Target, a head decoration protein from Vallitalea (possibly a single domain of it): MINLHNTIGEFVPDKLIADTQIPIRLEGIVLEKGQSVLKRGTLLGRKESDGLYKIVNKASSDGSQKPICVLTDDVDTGDDSAVKDVRTTAYLSGVFNQNALIIEGNGEPVDFKEELRDRSIYLENTK

Starting binder, a 116-residue nanobody: QVQLVESGGGLVQPGGRLRLSCAASGFTFSIDLMQWYRQSPGTERELVAAISLYGDFIDYGDSVKGRFTISRDNAKTTVYLEMNSLKPEDTATYYCSALTFYGKYWGRGTQVTVSS

Predicted complex (target, then binder):
Amino acid sequence: MINLHNTIGEFVPDKLIADTQIPIRLEGIVLEKGQSVLKRGTLLGRKESDGLYKIVNKASSDGSQKPICVLTDDVDTGDDSAVKDVRTTAYLSGVFNQNALIIEGNGEPVDFKEELRDRSIYLENTK
Amino acid sequence: QVQLVESGGGLVQPGGRLRLSCAASGFTFSIDLMQWYRQSPGTERELVAAISLYGDFIDYGDSVKGRFTISRDNAKTTVYLEMNSLKPEDTATYYCSALTFYGKYWGRGTQVTVSS
């Protein structure tokens, strides 16, 4: 079992959100079990067969290869023995630092820049 | 300094009710999403409820939907969780969190124990 934050009450700032000029929209989602710990800033795609969300991997062919949202929180989805999918929240829109986004497999989040823009998810290169 | 302080936890019998509060102070920037999470020993922390700044997004975990109600008072910078029809499986430490431009802030938690 993994504790998703180290010290309760402690804040460690991040740079995921780059700008607030575009309204942030949020949605409840269900992450597929067995993806280990997914970090805040993970790009997520939705499986066509069951609507469960997975970390984006360009090599996937189940629909999850296409990013549609950004994970708001670190979430432990468990290992191979996991039995339950995990409800969480995701950003559906906003302006994000491309260097803080995460995908699985080959490629970079910036490779999805135009696809994400069509969904009102904008990438900036900020430090 | 920013701070989230939960209160309202306690011991209650099955079928009972509790109202949790989370007071946010020291924030000089907006809090886009306030959330309640809970965790029992030996389990993962799970999302219980979430409410956006203007209340236009509200979400609940499947196991609490219909029994718990989240609400938010922006003038007091406080979020509430009304918990009804409490069950032993609701026993957990309940944590408040605030999702902001700079990331996520967590409170220290309040214990809820549901037992006969």

The site comprised the target's strand from Gly9 to Pro13, the loop residues following it, a patch around Leu26 and Thr89, and a polar region including Arg40, Thr72 and Asp73. The binder engaged it through all three CDRs and its framework. Residues were numbered sequentially along each chain, not by an antibody scheme. All structures and effects on binding came from computation, and none from experiment.

In trial 1, with arginine engineered in place of the binder's Phe101, the target was predicted to find a tighter partner than the starting design. In CDR3, the phenylalanine had lain against the target's loop from Ile17 to Thr20. Arginine still rested on Ile17 and Thr20 and added a hydrogen bond to the Ala18 backbone, suggesting that this loop suited a long side chain with a polar tip. Although a few contacts elsewhere lapsed, the variant became the running best.

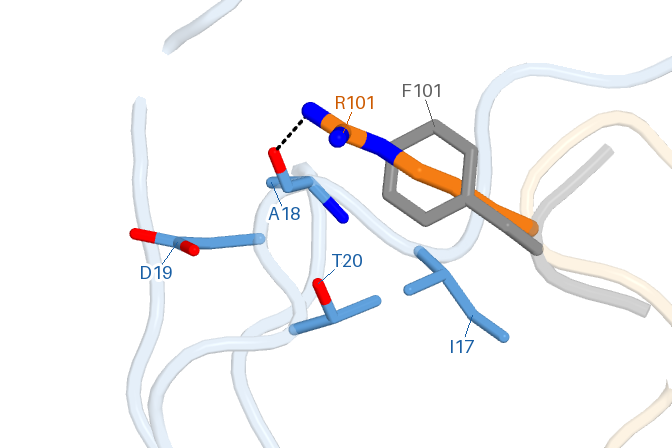
Arginine in place of Phe101 beside target Ile17, Ala18, Asp19 and Thr20, with the old side chain gray, the new one orange and target residues blue. Each close-up shows one of several predicted models, with close polar atoms joined by dashes; a bond that most other predictions lack is treated as absent in the text.

Trial 2 tried isoleucine in place of Thr28 with leucine in place of Tyr102, and modelled binding dropped sharply. Thr28, in CDR1, had made no consistent contact, whereas Tyr102, in CDR3, had formed a backbone hydrogen bond with the target's Asp14. The variant could not be placed reliably on the target, and the loss could not be assigned to either mutation. Both were discarded.

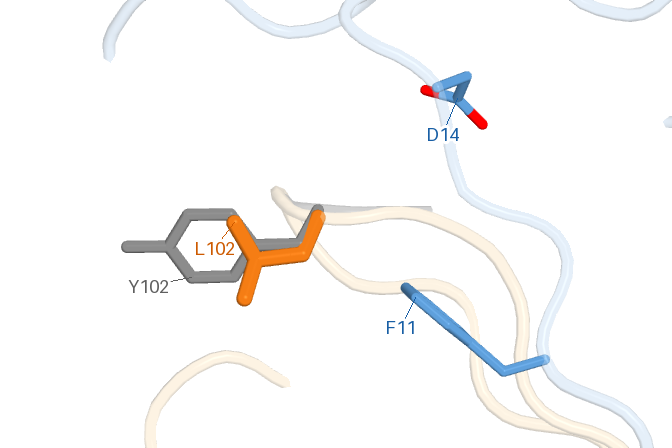
Leucine in place of Tyr102, with target Phe11 and Asp14.

In trial 3, valine in place of Leu33 together with alanine in place of Tyr105 was a predicted gain for binding. Position 33, in CDR1, touched the target's Leu26 before and after, and position 105, in CDR3, likewise stayed against Phe11. Smaller hydrophobic side chains thus appeared sufficient, but the unchanged contacts did not explain the gain or show which mutation supplied it. Both entered the running best.

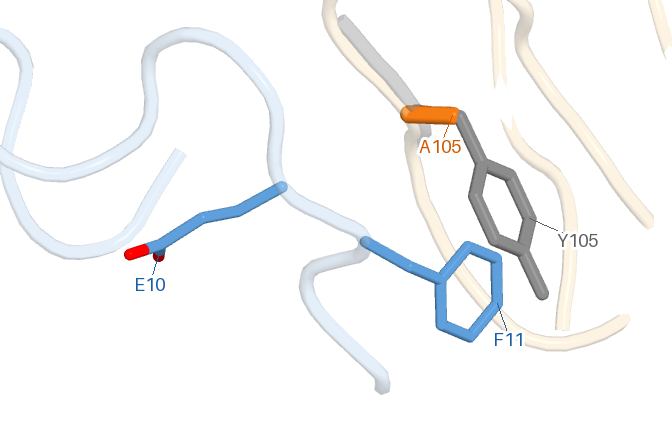
Alanine in place of Tyr105, with target Glu10 and Phe11.

In trial 4, introducing tryptophan in place of Leu99 was expected to make binding much weaker. This CDR3 leucine had rested against the target's Thr72. No dependable structure of the complex emerged with tryptophan, so a poor fit of the large indole ring remained only a possible cause. Leucine was retained.

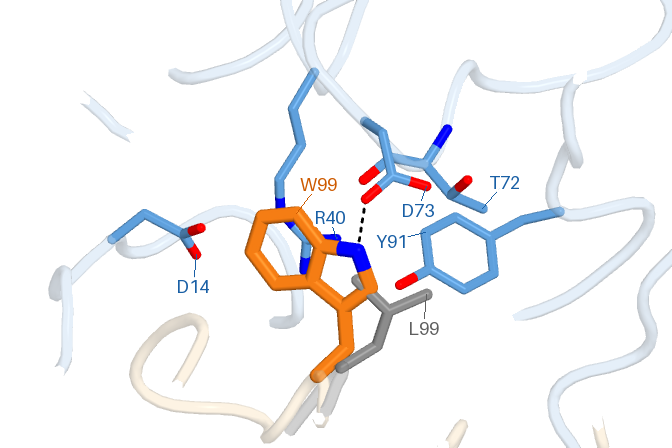
Tryptophan in place of Leu99, with target Asp14, Arg40, Thr72, Asp73 and Tyr91.

Given glutamine in place of Gly103 in trial 5, the binder was predicted to bind far worse. The glycine, in CDR3, had only grazed the target from Phe11 to Asp14, and the variant's position on the target was uncertain. Glycine needs little room and permits unusual backbone angles, either of which may have mattered so near the target's strand. It was kept.

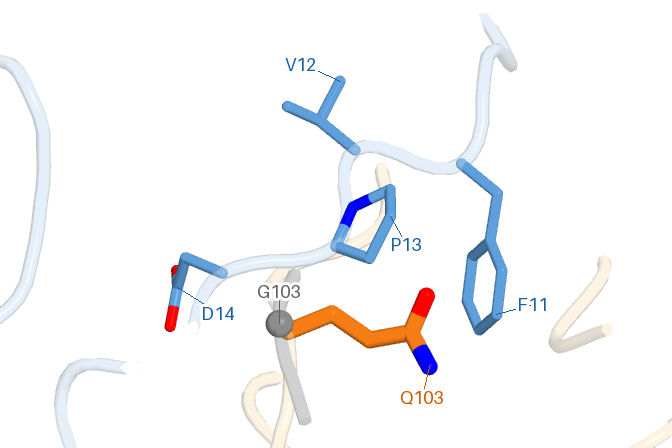
Glutamine in place of Gly103, with target Phe11, Val12, Pro13 and Asp14.

In trial 6, lysine in place of Gln35 and asparagine in place of Gly103 gave the target a far looser partner in the model. Gln35, in CDR1, had hydrogen-bonded to the target's Asp73. Lysine can in principle pair with aspartate, but the complex was too uncertain to show whether it did. The result again fitted a need for glycine at 103, although the lysine could also have been responsible. Neither mutation was kept.

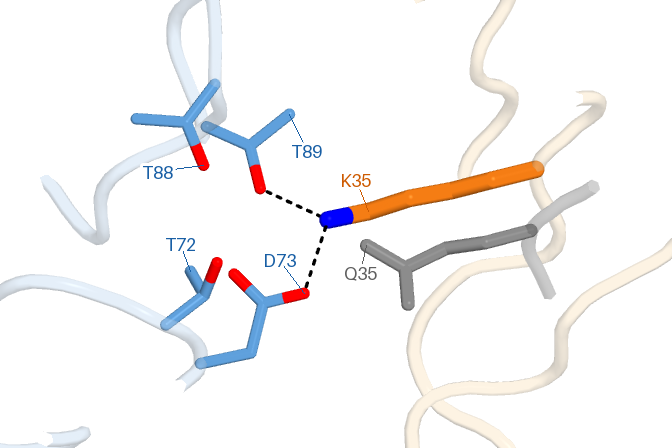
Lysine in place of Gln35, with target Thr72, Asp73, Thr88 and Thr89.

Trial 7 restored phenylalanine in place of Arg101, and computed binding fell. The ring lay against the target's Ile17 and Thr20 but could not reproduce arginine's hydrogen bond to the Ala18 backbone. This reversal supported the inference from trial 1 that the polar tip was useful, and arginine stayed.

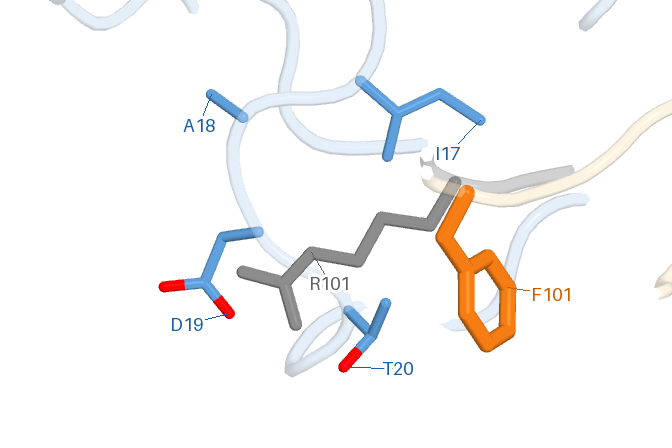
Phenylalanine in place of Arg101, with target Ile17, Ala18, Asp19 and Thr20.

In trial 8, isoleucine in place of Asp32 was a large predicted gain for binding. The CDR1 aspartate had scarcely reached the target's Ile24, whereas isoleucine packed against it. The mutation probably helped by exchanging a charged group, which is costly to remove from water, for a hydrocarbon matched to a nonpolar surface. This variant became the running best.

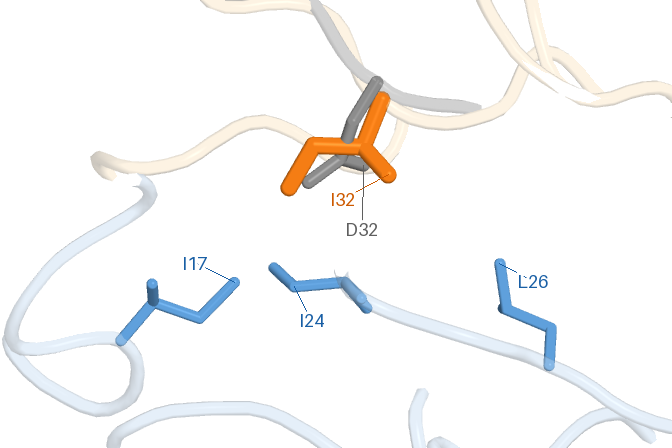
Isoleucine in place of Asp32, with target Ile17, Ile24 and Leu26.

In trial 9, adding tryptophan in place of Leu99 and glutamate in place of Tyr102 was expected to weaken binding greatly. This time the tryptophan could be located: it exchanged leucine's contact with the target's Thr72 for contacts with Asp14, Arg40 and Asp73, including a hydrogen bond to Asp73. Glu102 preserved the backbone bond to Asp14. These contacts did not single out a cause, and the pair was dropped.

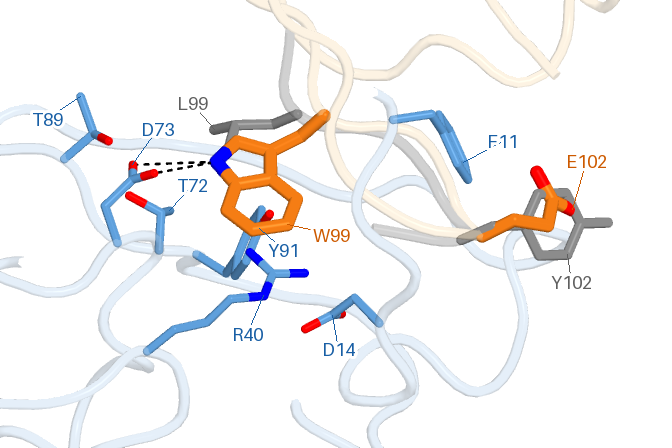
Tryptophan in place of Leu99 and glutamate in place of Tyr102, with target residues including Asp14, Arg40, Thr72 and Asp73.

When trial 10 gave the binder glutamate in place of Leu99 and isoleucine in place of Thr100, it was modelled as binding far worse. Glu99 formed a salt bridge with the target's Arg40 and a hydrogen bond with Tyr91, but also sat close to the negative charge of Asp73. Its CDR3 neighbour Ile100 packed against Phe11, which threonine had only brushed, while the binder's Gln1 lost Phe11 and Trp106 lost Ile8. Charge repulsion may have offset the new bonds, but the two mutations could not be separated, and neither was carried forward.

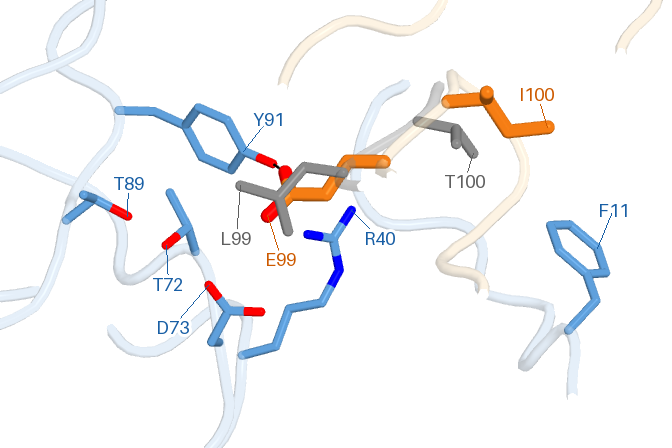
Glutamate in place of Leu99 and isoleucine in place of Thr100, with target residues including Phe11, Arg40, Asp73 and Tyr91.

In trial 11, with tryptophan alone in place of Leu99, now on the Ile32 background, the target was predicted to find a looser partner. Where leucine had simply touched the target's Thr72, tryptophan reached Asp14, Arg40 and Asp73 and hydrogen-bonded to Asp73 and the Thr72 backbone. The binder's framework Trp106 meanwhile lost contact with Ile8. Accommodating the ring may have cost more than its new bonds returned, and leucine remained.

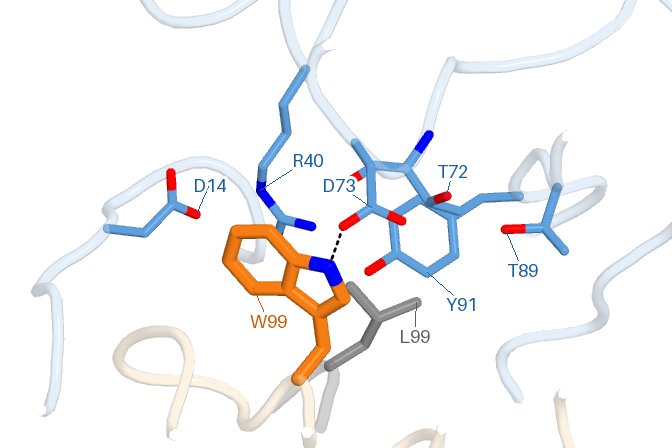
Tryptophan in place of Leu99, with target residues including Asp14, Arg40, Thr72 and Asp73.

Trial 12 tried phenylalanine in place of Leu99, and binding fell steeply in the model. The ring kept the contact with the target's Thr72 and extended to Arg40 and Asp73, with no means of hydrogen-bonding to them. In the binder's framework, Tyr95 lost Ile8 and Trp106 lost both Thr7 and Ile8, although Arg108 gained Ile8. A changed shape at 99 may therefore have disturbed packing some distance away. The mutation was set aside.

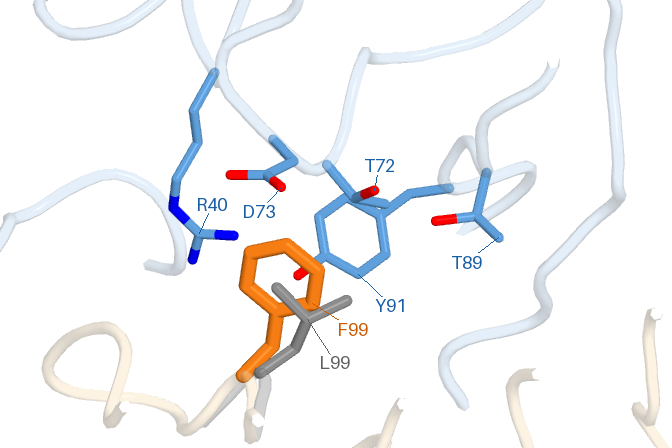
Phenylalanine in place of Leu99, with target Arg40, Thr72, Asp73, Thr89 and Tyr91.

In trial 13, glutamate in place of Tyr102 was by itself a large predicted loss for binding. The backbone bond to the target's Asp14 survived, while contact with Ile8 passed from the binder's Trp106 to Arg108. The tyrosine side chain seemed to supply something its contacts did not reveal, a reading also compatible with the leucine in trial 2. For glutamate, a negative charge near Asp14 may have been an added burden. Tyrosine was retained.

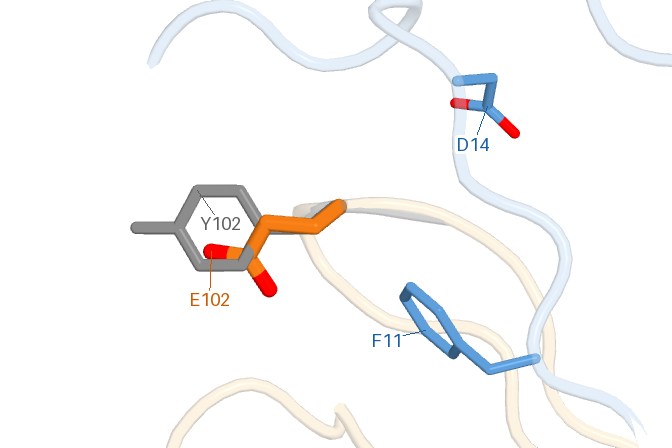
Glutamate in place of Tyr102, with target Phe11 and Asp14.

In trial 14, adding valine in place of Ala50 along with glutamate in place of Tyr102 was expected to make binding much weaker. Position 50, in CDR2, made only glancing contact with the target's Thr89 as either residue. Glu102 kept the backbone bond to Asp14 and also touched Phe11. Since glutamate alone had produced a large loss, it probably accounted for this one, with no evident rescue by valine. Both were discarded.

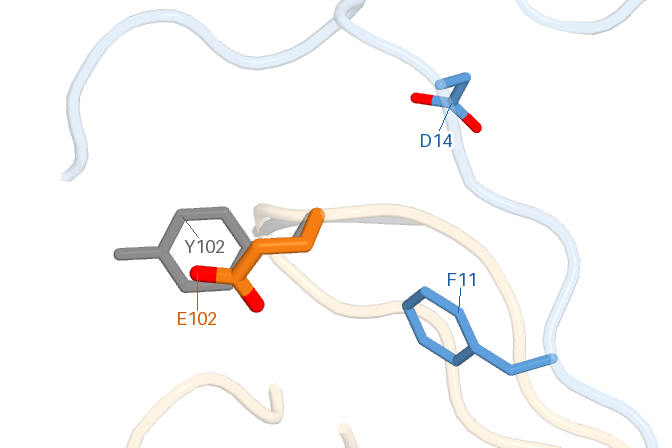
Glutamate in place of Tyr102, with target Phe11 and Asp14.

Given methionine in place of Leu99 in trial 15, the binder was predicted to bind far worse. Methionine preserved the contact with the target's Thr72 and added Tyr91, so the contacts offered no explanation. Because even this similarly sized hydrophobic residue fared poorly, leucine's branched shape may have mattered more than size alone. The running best was unchanged.

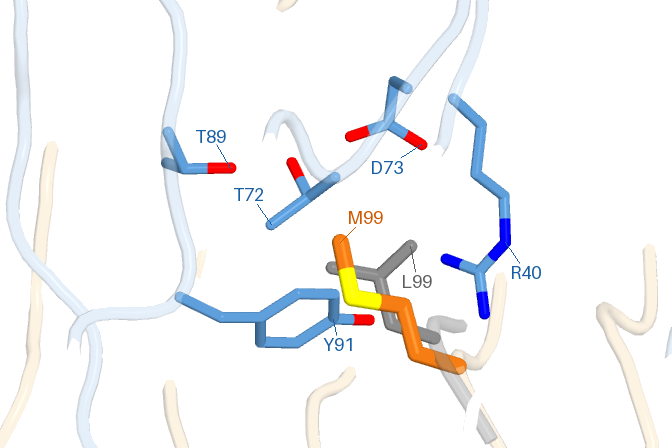
Methionine in place of Leu99, with target Arg40, Thr72, Asp73, Thr89 and Tyr91.

In trial 16, valine in place of Ala50 and tryptophan in place of Leu99 gave the target a looser partner in the model. Val50 again only skimmed the target's Thr89, while Trp99 left Thr72 for Asp14, Arg40 and a hydrogen bond to Asp73. The binder's Arg101 gained a salt bridge with Asp19 and Ile32 reached Ile17, but Val33 lost Leu26, Leu47 lost Thr88, and Tyr37 lost its bond to Asp73. The outcome resembled that of tryptophan alone, and neither mutation was kept.

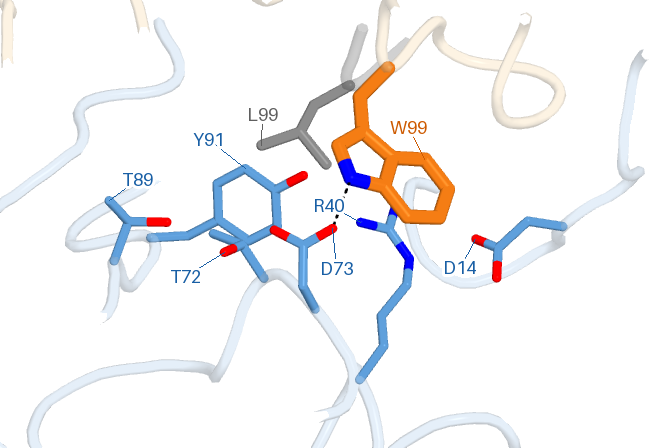
Tryptophan in place of Leu99, with target residues including Asp14, Arg40, Thr72 and Asp73.

The best design overall was that of trial 8, which carried Ile32, Val33, Arg101 and Ala105. Its interface was modelled with confidence, and it was predicted to bind far better than the starting design.

Final binder: QVQLVESGGGLVQPGGRLRLSCAASGFTFSIIVMQWYRQSPGTERELVAAISLYGDFIDYGDSVKGRFTISRDNAKTTVYLEMNSLKPEDTATYYCSALTRYGKAWGRGTQVTVSS

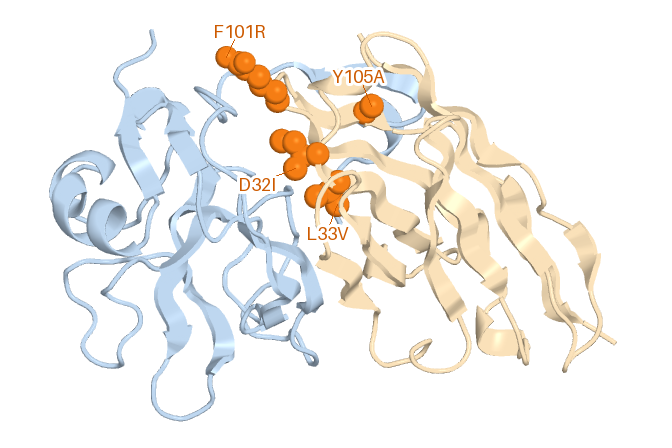
The whole final complex, with the target pale blue, the binder pale orange and side chains that differ from the start as orange spheres.

The predictions favored a binder that met the target's Ile24 and Leu26 with hydrophobic side chains, here Ile32, Val33 and Phe57, and offered the Ala18 backbone a long hydrogen-bond donor at position 101. Val33 and Ala105 were supported only as a pair. In the final model, the binder's Tyr102, Lys104, Trp106 and Gly107 made backbone hydrogen bonds along the target from Gly9 to Asp14, and Tyr95 and Trp106 covered Ile8. The target's Asp73 was met by Gln35, Tyr37 and Lys104, and its Arg87 by Asp59 and Asp62, although none of these pairings was tested in isolation.

The predictions also favored keeping leucine at 99, tyrosine at 102 and glycine at 103. They weighed against aspartate at 32, aromatic residues or methionine at 99, glutamate at 102 and glutamine at 103, and, less conclusively, against glutamate at 99, leucine at 102, asparagine at 103 and lysine at 35. Additional contacts at position 99 never improved predicted binding, whereas a hydrophobic partner for the target's Ile24 gave the largest gain.